# Nanobody mutations against a winged helix-turn-helix regulator

The target is a winged helix-turn-helix transcriptional regulator from Rhodobacterales.

Target sequence: MKQDQKPRPRQLTSFVTFRLARLQASLNAQATAILKANSGLSLVEWRILQTLEWFEFNTLKQLSDVTEIDKGQLSRKIAAMVDKGLLEQTPDDLDKRVQHLNLTQRARDICAKAVPIMQARQDHLLKDVSKDDLEEFYKVIAKLEAASKTREIP

Starting nanobody, numbered sequentially along the chain: QVQLVESGGGPVEAGGSLRLSCAASGRTDRPYLMAWFRQAPGKEREFLSVLSARGSRTSIADSVKGRFTMSRDPAKITVYLQMNGLKPEDTAVYYCAAVGYSEGIDIFNKYDYDDWGQGTQVTVSS

Co-folded model of the target and the binder:
């Protein structure tokens, strides 16, 4: 518990951005464990598969443009997922240098079984969070998102 | 950055059908998802249906599964919600929503959607 003293934003660990990073790391660790135990997928594999399935990105470039993963690292992860039978690549009809990415049926089946498990994880995360608190939390998130778009601080 | 306009709402008798339309316009260089939500009087906005970016997959909320179908006009940037077997409990304002990719997105969560239409009222009489 913090003492009733003047706020000191100079301590990086008290910054909201630092707390969000710690929370994100904890949430990622939980998702990783649940996915491994119930699907055999890594968190990155799960995110790539869900992204391809719903947003229907179908090239390495498209996927690279929307993820935090650099193109070289992403290429290696995709190749590994092809080797594991999760993805397949086919040449584009018009430009054979372009490879299209598709989920295999095995990947679709794995994801279909994992979705309800990941939804149950979401329910567990929120079980002690009231609807009012959750709505206020999303309002705060929206304010932070808006504030973060400013590139210059007066 | 996507402008959404819903249409097709109105009064309907119980057991009847309505087809809602949502026309999308505006600039985007990225695939986006379109979804339907509704908000009944005194209740929170709830997820109904989402269509994958190119229209090959849909998800429908259990509460309306078998009665509601989401589809897309391949010739236009328009999505539809076909509502059959309407009940008085389906009375609500129906909203079209759109979202582009972001990491960790929850496509079932209203708070993750960036763009919203103004809504269209559906009133089901008994």
């Amino acid at each position: 518990m913090k003492q009733d003293q003047k706020p000191r934003p100079r301590q990086l660990t008290s910054f909201v951005t630092f707390r969000l990073a710690r929370l994100q790391a904890s949430l990622n660790a939980q998702a990783t464990a649940i996915l491994k135990a119930n699907s055999g997928l890594s968190l990155v594999e799960w995110r790539i598969l869900q992204t391809l399935e719903w947003f229907e990105f179908n090239t390495l470039k498209q996927l690279s443009d929307v993820t935090e993963i650099d193109k070289g690292q992403l290429s290696r992860k995709i190749a590994a997922m092809v080797d594991k039978g999760l993805l397949e690549q086919t040449p584009d009809d018009l430009d054979k240098r372009v490879q299209h990415l598709n989920l295999t049926q095995r990947a679709r089946d794995i994801c279909a079984k994992a979705v309800p498990i990941m939804q149950a994880r979401q329910d567990h995360l929120l079980k002690d969070v009231s609807k009012d608190d959750l709505e206020e939390f999303y309002k705060v998130i929206a304010k932070l998102e808006a504030a973060s778009k400013t590139r210059e601080i007066p | 950055q996507v402008q959404l306009v819903e249409s097709g709402g109105g009064p309907v008798e119980a057991g009847g059908s309505l087809r809602l339309s949502c026309a999308a316009s505006g600039r985007t260089d990225r695939p986006y998802l379109m979804a339907w939500f509704r908000q009944a009087p005194g209740k929170e906005r709830e997820f109904l249906s989402v269509l994958s970016a190119r229209g090959s997959r849909t998800s429908i909320a259990d509460s309306v599964k078998g009665r509601f179908t989401m589809s897309r006009d391949p010739a236009k940037i328009t999505v539809y919600l076909q509502m059959n077997g309407l009940k008085p409990e389906d009375t609500a304002v129906y909203y079209c929503a759109a979202v582009g990719y972001s990491e960790g997105i929850d496509i079932f969560n209203k708070y993750d959607y960036d763009d919203w239409g103004q809504g269209t009222q559906v009133t089901v009489s008994s």

Every structure and binding outcome here is a prediction from a modelled interface, not a measurement.

## CDR3 and the flank of CDR2

What happens with phenylalanine in place of the binder's Asn109 and isoleucine in place of Tyr111? Both original residues touch the target's Tyr138, the first by a hydrogen bond and the second by packing. Computed binding goes up, and this variant becomes the parent sequence, the base for further mutations. Phe109 lies against the target's Trp54 and Val115, while Ile111 finds no lasting partner. Burying the new ring probably helps, though the two mutations are not tested separately.

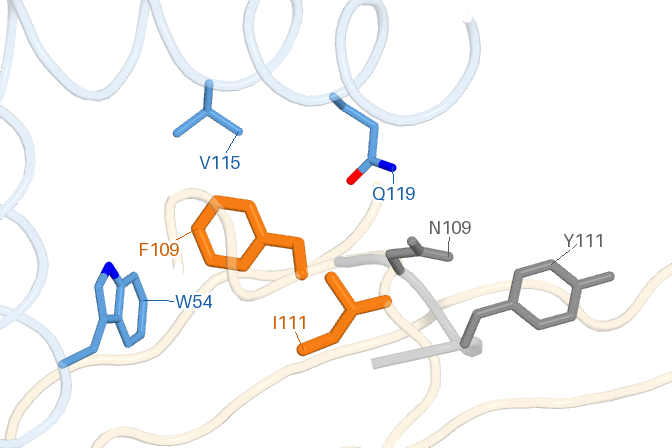
Phenylalanine at 109 and isoleucine at 111 near the target's Trp54, Val115 and Gln119, with old side chains gray, new ones orange and target residues blue. Here and below, any dashes link polar atoms that lie close in one sampled model; some don't hold up in repeat predictions, and the text doesn't count them.

How does the binder fare with lysine in place of Ser59 and phenylalanine in place of Gly104? Ser59 rests on the target's Trp54, and Gly104 only grazes its Arg47. The trial comes out behind in the prediction. Lys59 still meets Trp54 and Phe104 reaches the target's Gln24, but the binder's Phe109 leaves Trp54. The added bulk may displace CDR3.

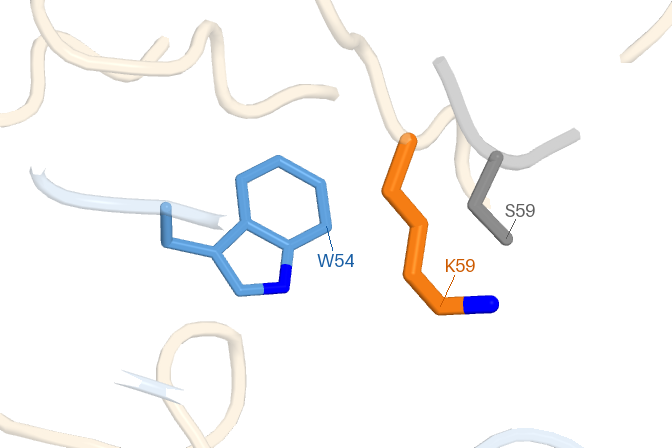
Lysine in place of Ser59, beside the target's Trp54.

What follows from serine in place of the binder's Thr58 and glycine in place of Phe109? Thr58 brushes the target's Trp54, while Phe109 packs on Trp54 and Val115. Computed binding drops sharply. Ser58 makes the same faint contact, but Gly109 holds nothing, so the missing ring is the likelier cause.

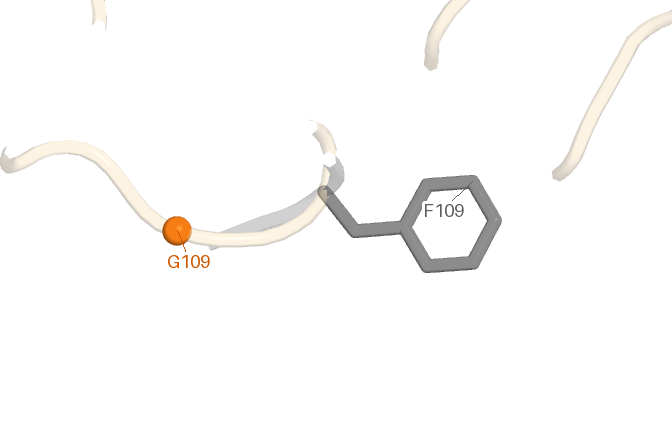
Glycine in place of Phe109, with no target residue near enough to be drawn.

## Around the target's Trp54 and Phe55

What is the effect of threonine in place of the binder's Ser52 and glutamate in place of Gly104? Ser52 sits against the target's Trp54 and Glu56, hydrogen bonding to the latter, and Gly104 skims its Arg47. The pair is predicted to weaken binding greatly. No reliable pose emerges, so contacts cannot explain the result. Either position may lack room for a larger residue.

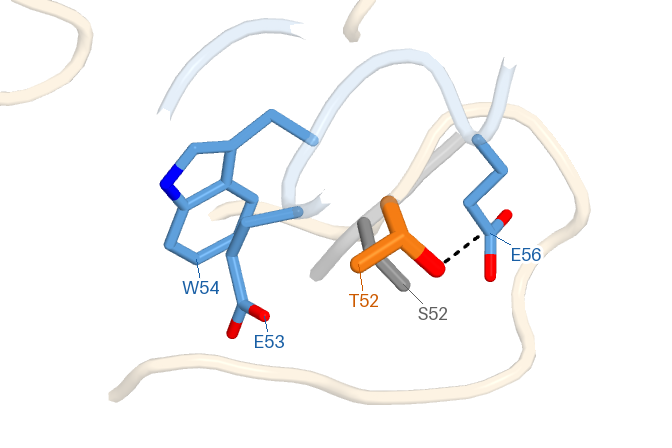
Threonine in place of Ser52, with the target's Glu53, Trp54 and Glu56.

And with glycine in place of the binder's Ser59 and glutamate in place of Tyr101? Ser59 touches the target's Trp54, and Tyr101 nestles among its Thr51, Phe55, Phe57 and Val66. This variant falls far behind in the prediction. Its placement is too uncertain to read, but a carboxylate would be expected to suit that largely nonpolar pocket poorly.

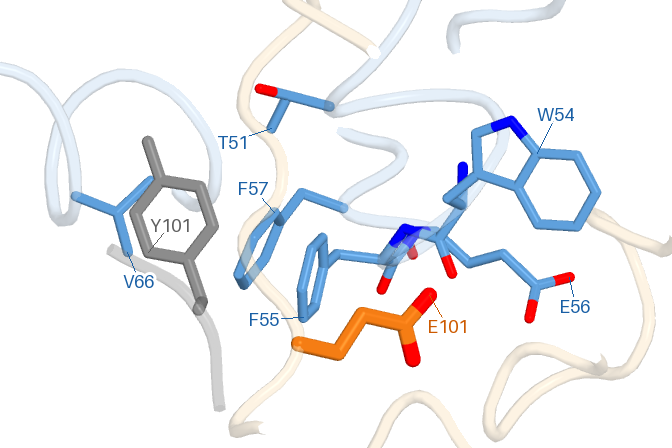
Glutamate in place of Tyr101, laid onto the earlier pose near the target's Thr51, Phe55, Phe57 and Val66.

## The end of CDR3 and the target's Glu56 loop

What comes of tyrosine in place of both Ile111 and Asp112 in the binder? Neither has a steady partner on the target. The mutations are predicted to strengthen binding, and both enter the parent sequence. The pose shifts: the restored Tyr111 packs on the target's Leu134 and Tyr138, Tyr112 grazes its Phe55, and the binder's framework Glu44 forms a salt bridge with the target's Lys131. The gain may come from this broader reseating as much as from either ring.

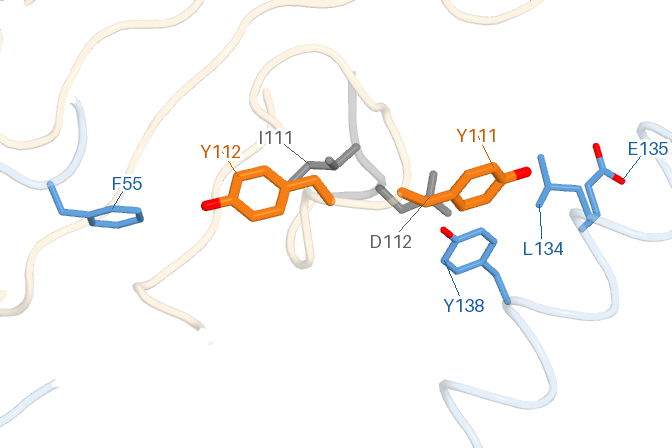
Tyrosines at 111 and 112, with the target's Phe55, Leu134, Glu135 and Tyr138.

How about lysine in place of the binder's Arg54 and asparagine in place of Tyr112? Arg54 lies against the target's Glu56, with a backbone hydrogen bond to it, and Tyr112 just reaches its Phe55. Computed binding goes down steeply. Lys54 keeps the Glu56 contacts, and Asn112 brushes the target's Tyr138. Elsewhere, the binder's Ile105 leaves the target's Thr51, and its Asp106 loses a hydrogen bond to the target's Gln122. Tyr112 may help shape CDR3, though local contacts explain little of the drop.

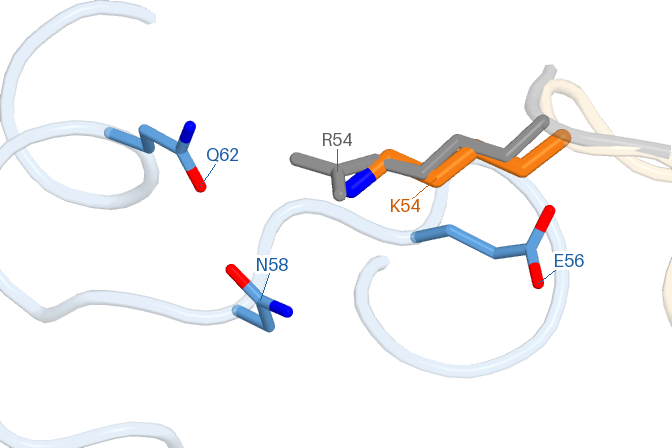
Lysine in place of Arg54, near the target's Glu56, Asn58 and Gln62.

Where do isoleucine in place of the binder's Leu33 and arginine in place of Ala53 lead? Leu33 packs on the target's Trp54 and Phe55. Ala53 touches Phe55 too, and its backbone hydrogen bonds to the target's Trp54 and Glu56. The variant comes out ahead in the prediction and becomes the parent sequence. Ile33 keeps only Phe55. Arg53 retains the alanine's contacts, reaches the target's Phe57 and hydrogen bonds to the backbone of Phe55 and Glu56. A long side chain with a hydrogen-donating tip plausibly suits this loop, though Ile33 may also contribute.

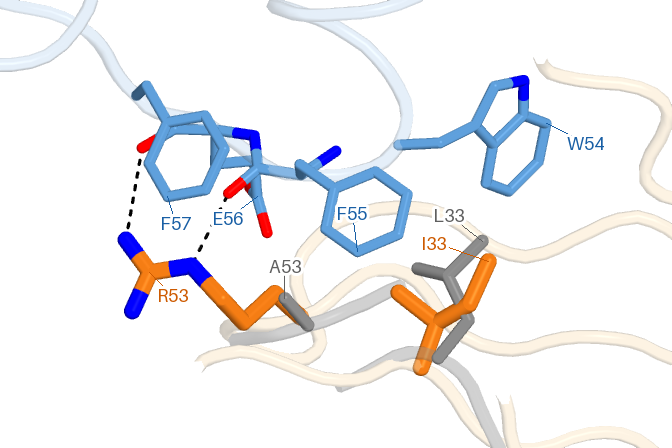
Arginine at 53 and isoleucine at 33, with the target's Trp54, Phe55, Glu56 and Phe57.

What do arginine in place of the binder's Tyr32 and leucine in place of Tyr111 do? Tyr32 has a glancing contact with the target's Phe55, and Tyr111 rests on its Leu134 and Tyr138. They are predicted to weaken binding substantially. Arg32 has no stable partner, while Leu111 keeps both of the tyrosine's. The binder's Asp106 again loses its bond to the target's Gln122, but the contacts do not reveal which mutation is responsible.

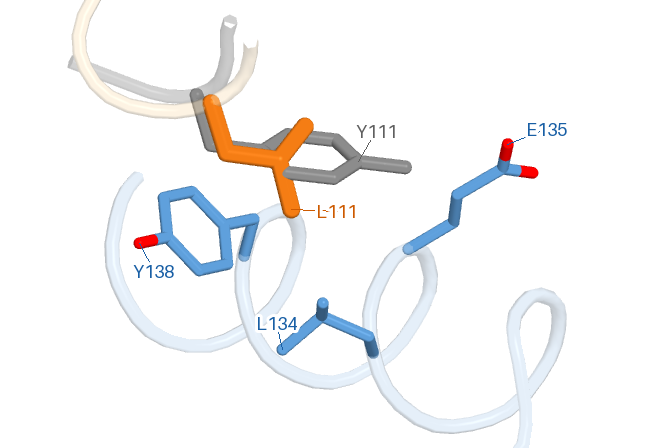
Leucine in place of Tyr111, with the target's Leu134, Glu135 and Tyr138.

## The aromatic patch and its edges

What results from arginine in place of the binder's Ser52 and tryptophan in place of Tyr101? Ser52 contacts the target's Trp54 and Glu56. Tyr101 fills the pocket beside its Phe55 and Phe57, now also hydrogen bonding to its Thr51. Computed binding plunges. The model settles on no dependable pose, so crowding by either larger side chain is only a guess.

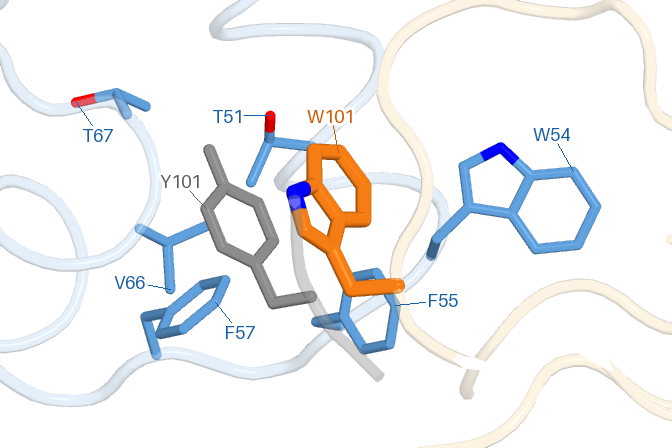
Tryptophan in place of Tyr101, among the target's Thr51, Trp54, Phe55, Phe57 and Val66.

How do phenylalanine in place of the binder's Val50 and alanine in place of Phe108 compare with the parent sequence? Val50 packs on the target's Trp54, and Phe108 on its Val115 and Gln119. The trial finishes far behind in the prediction. Phe50 still touches Trp54, but Ala108 loses contact, the pose moves, and the binder's Ser52 gives up its hydrogen bond to the target's Glu56. Crowding at one site and lost packing at the other could both matter.

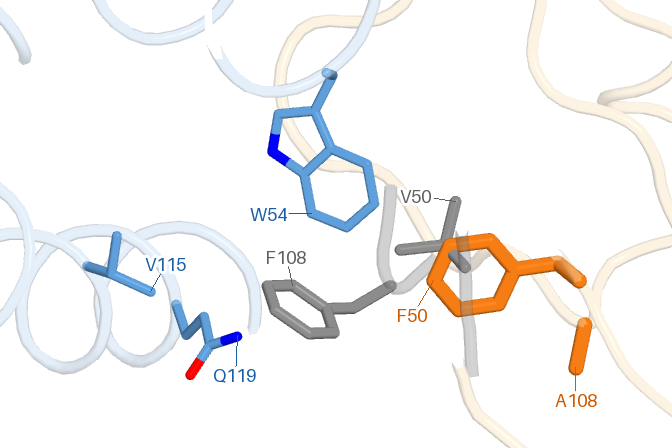
Phenylalanine at 50 and alanine at 108, with the target's Trp54, Val115 and Gln119.

What if the binder has phenylalanine in place of Arg54 and leucine in place of Ile105? Arg54 adjoins the target's Glu56, and Ile105 lies on its Gln50, Thr51 and Phe55. Predicted binding is much weaker. Phe54 moves to another patch, including the target's Leu52, Leu103 and Arg108, while Leu105 loses its hold and the salt bridge to the target's Lys131 disappears. The new packing apparently cannot repay those losses.

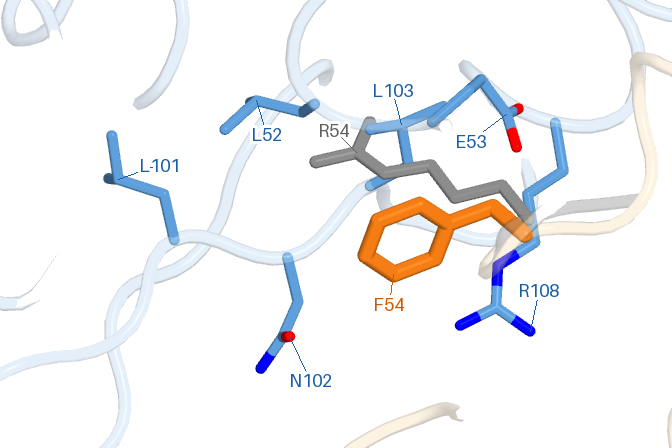
Phenylalanine in place of Arg54, near the target's Leu52, Glu53, Asn102, Leu103 and Arg108.

## CDR2 and CDR3 across the interface

What changes with glutamate in place of the binder's Arg53 and serine in place of Tyr112? Arg53 hydrogen bonds along the target's Trp54 to Glu56 stretch and packs on Phe55 and Phe57, while Tyr112 skims Phe55. Computed binding falls a long way. Glu53 keeps its own backbone bonds but loses Phe57 and the arginine's extra hydrogen bonds, and it puts negative charge beside Glu56. Repulsion is a likely factor, although Ser112 also loses contact.

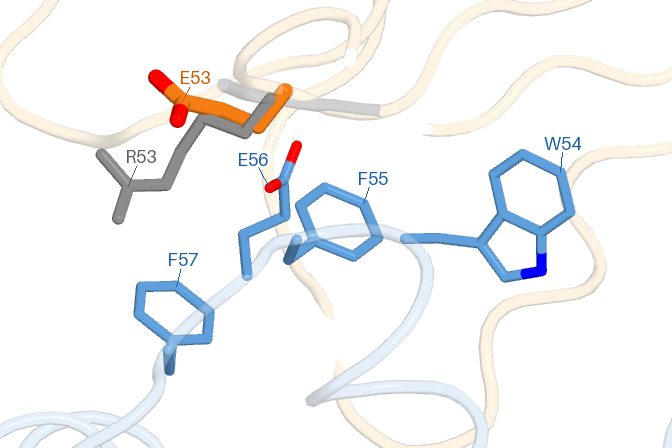
Glutamate in place of Arg53, with the target's Trp54, Phe55, Glu56 and Phe57.

How does the design respond to valine in place of Ser59 and arginine in place of Tyr101? The binder's Ser59 meets the target's Trp54, and its Tyr101 occupies the pocket lined by the target's Thr51, Phe55, Phe57 and Val66. The mutations are predicted to weaken binding severely. Val59 stays on Trp54, but Arg101 only brushes Phe55, suggesting that a flexible, charged chain cannot fill the pocket as tyrosine does.

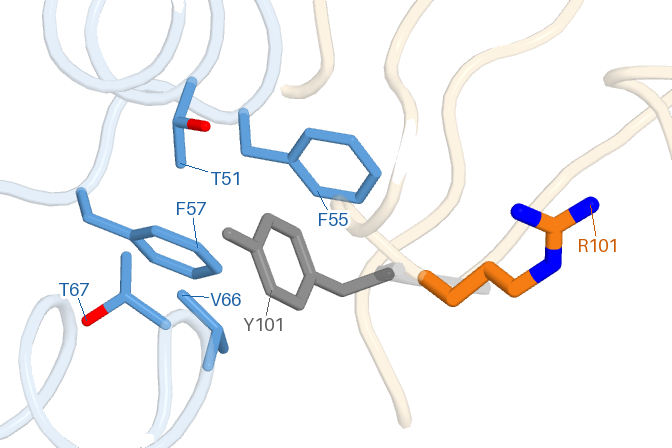
Arginine in place of Tyr101, near the target's Thr51, Phe55, Phe57 and Val66.

What about serine in place of the binder's Arg54 and glutamate in place of Phe109? Arg54 lies along the target's Glu56, and Phe109, in the current pose, packs on its Leu126 and Tyr138. This pair lands far behind in the prediction. Ser54 hydrogen bonds to Glu56, but Glu109 merely grazes the target's Gln122. Lost nonpolar packing is a plausible cause, as may be the loss of positive charge near Glu56.

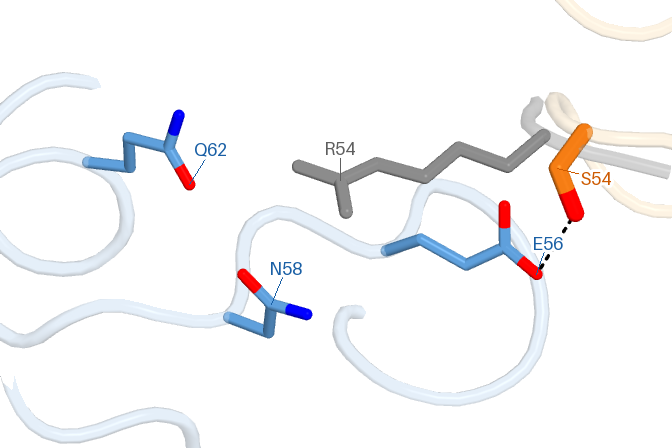
Serine in place of Arg54, with the target's Glu56, Asn58 and Gln62.

What happens with tryptophan in place of the binder's Arg57 and glutamine in place of Phe108? Arg57 forms a salt bridge with the target's Glu53 and sits against its like-charged Arg108, while Phe108 covers the target's Val115 and Gln119. Computed binding goes down heavily. Trp57 packs on the target's Trp54 and bonds to its backbone, but the binder's Val50 and Ser52 lose that ring, and Gln108 makes no lasting contact. The tryptophan may displace useful packing while also sacrificing the salt bridge.

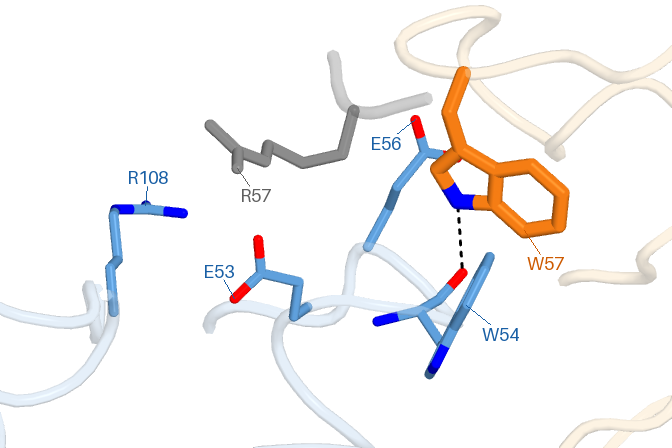
Tryptophan in place of Arg57, with the target's Glu53, Trp54, Glu56 and Arg108.

## What the predictions favor

The best design carries Ile33, Arg53, Phe109 and Tyr112, with Tyr111 back as it began. It comes out far ahead of the starting nanobody in the prediction, with a confidently modelled interface.

Final sequence: QVQLVESGGGPVEAGGSLRLSCAASGRTDRPYIMAWFRQAPGKEREFLSVLSRRGSRTSIADSVKGRFTMSRDPAKITVYLQMNGLKPEDTAVYYCAAVGYSEGIDIFFKYYYDDWGQGTQVTVSS

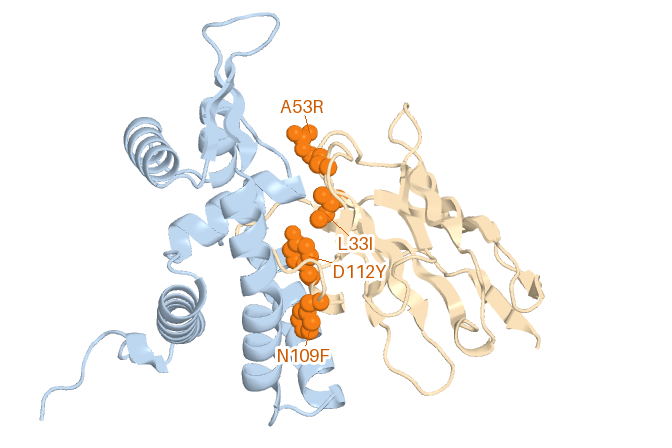
The final complex, with the target pale blue, the binder pale orange and side chains that differ from the start as orange spheres.

Because mutations come in pairs, preferences at single positions remain inferences. The modelled interface centres on the target's Trp54 to Phe57 stretch. There, the predictions favor compact binder residues at 50, 52 and 59 against Trp54, isoleucine at 33 and 105 against Phe55, and Tyr101 in the pocket beside Phe57. They also favor arginines at binder positions 53, 54 and 57, near the target's acidic Glu53 and Glu56.

Along the target's later helices, the favored binder side chains are aromatic: Phe108 on Val115 and Gln119, Phe109 on Leu126 and Tyr138, and Tyr111 on Leu134 and Tyr138. Tyrosine is also preferred at 112, despite little direct contact. The binder's Asp106 and Glu44 add polar links to the target's Gln122 and Lys131.

The predictions argue against negative charge at binder position 53, charge or extra bulk at 101, larger residues at 52 or 104, and small or polar replacements for the rings at 108, 109 and 112.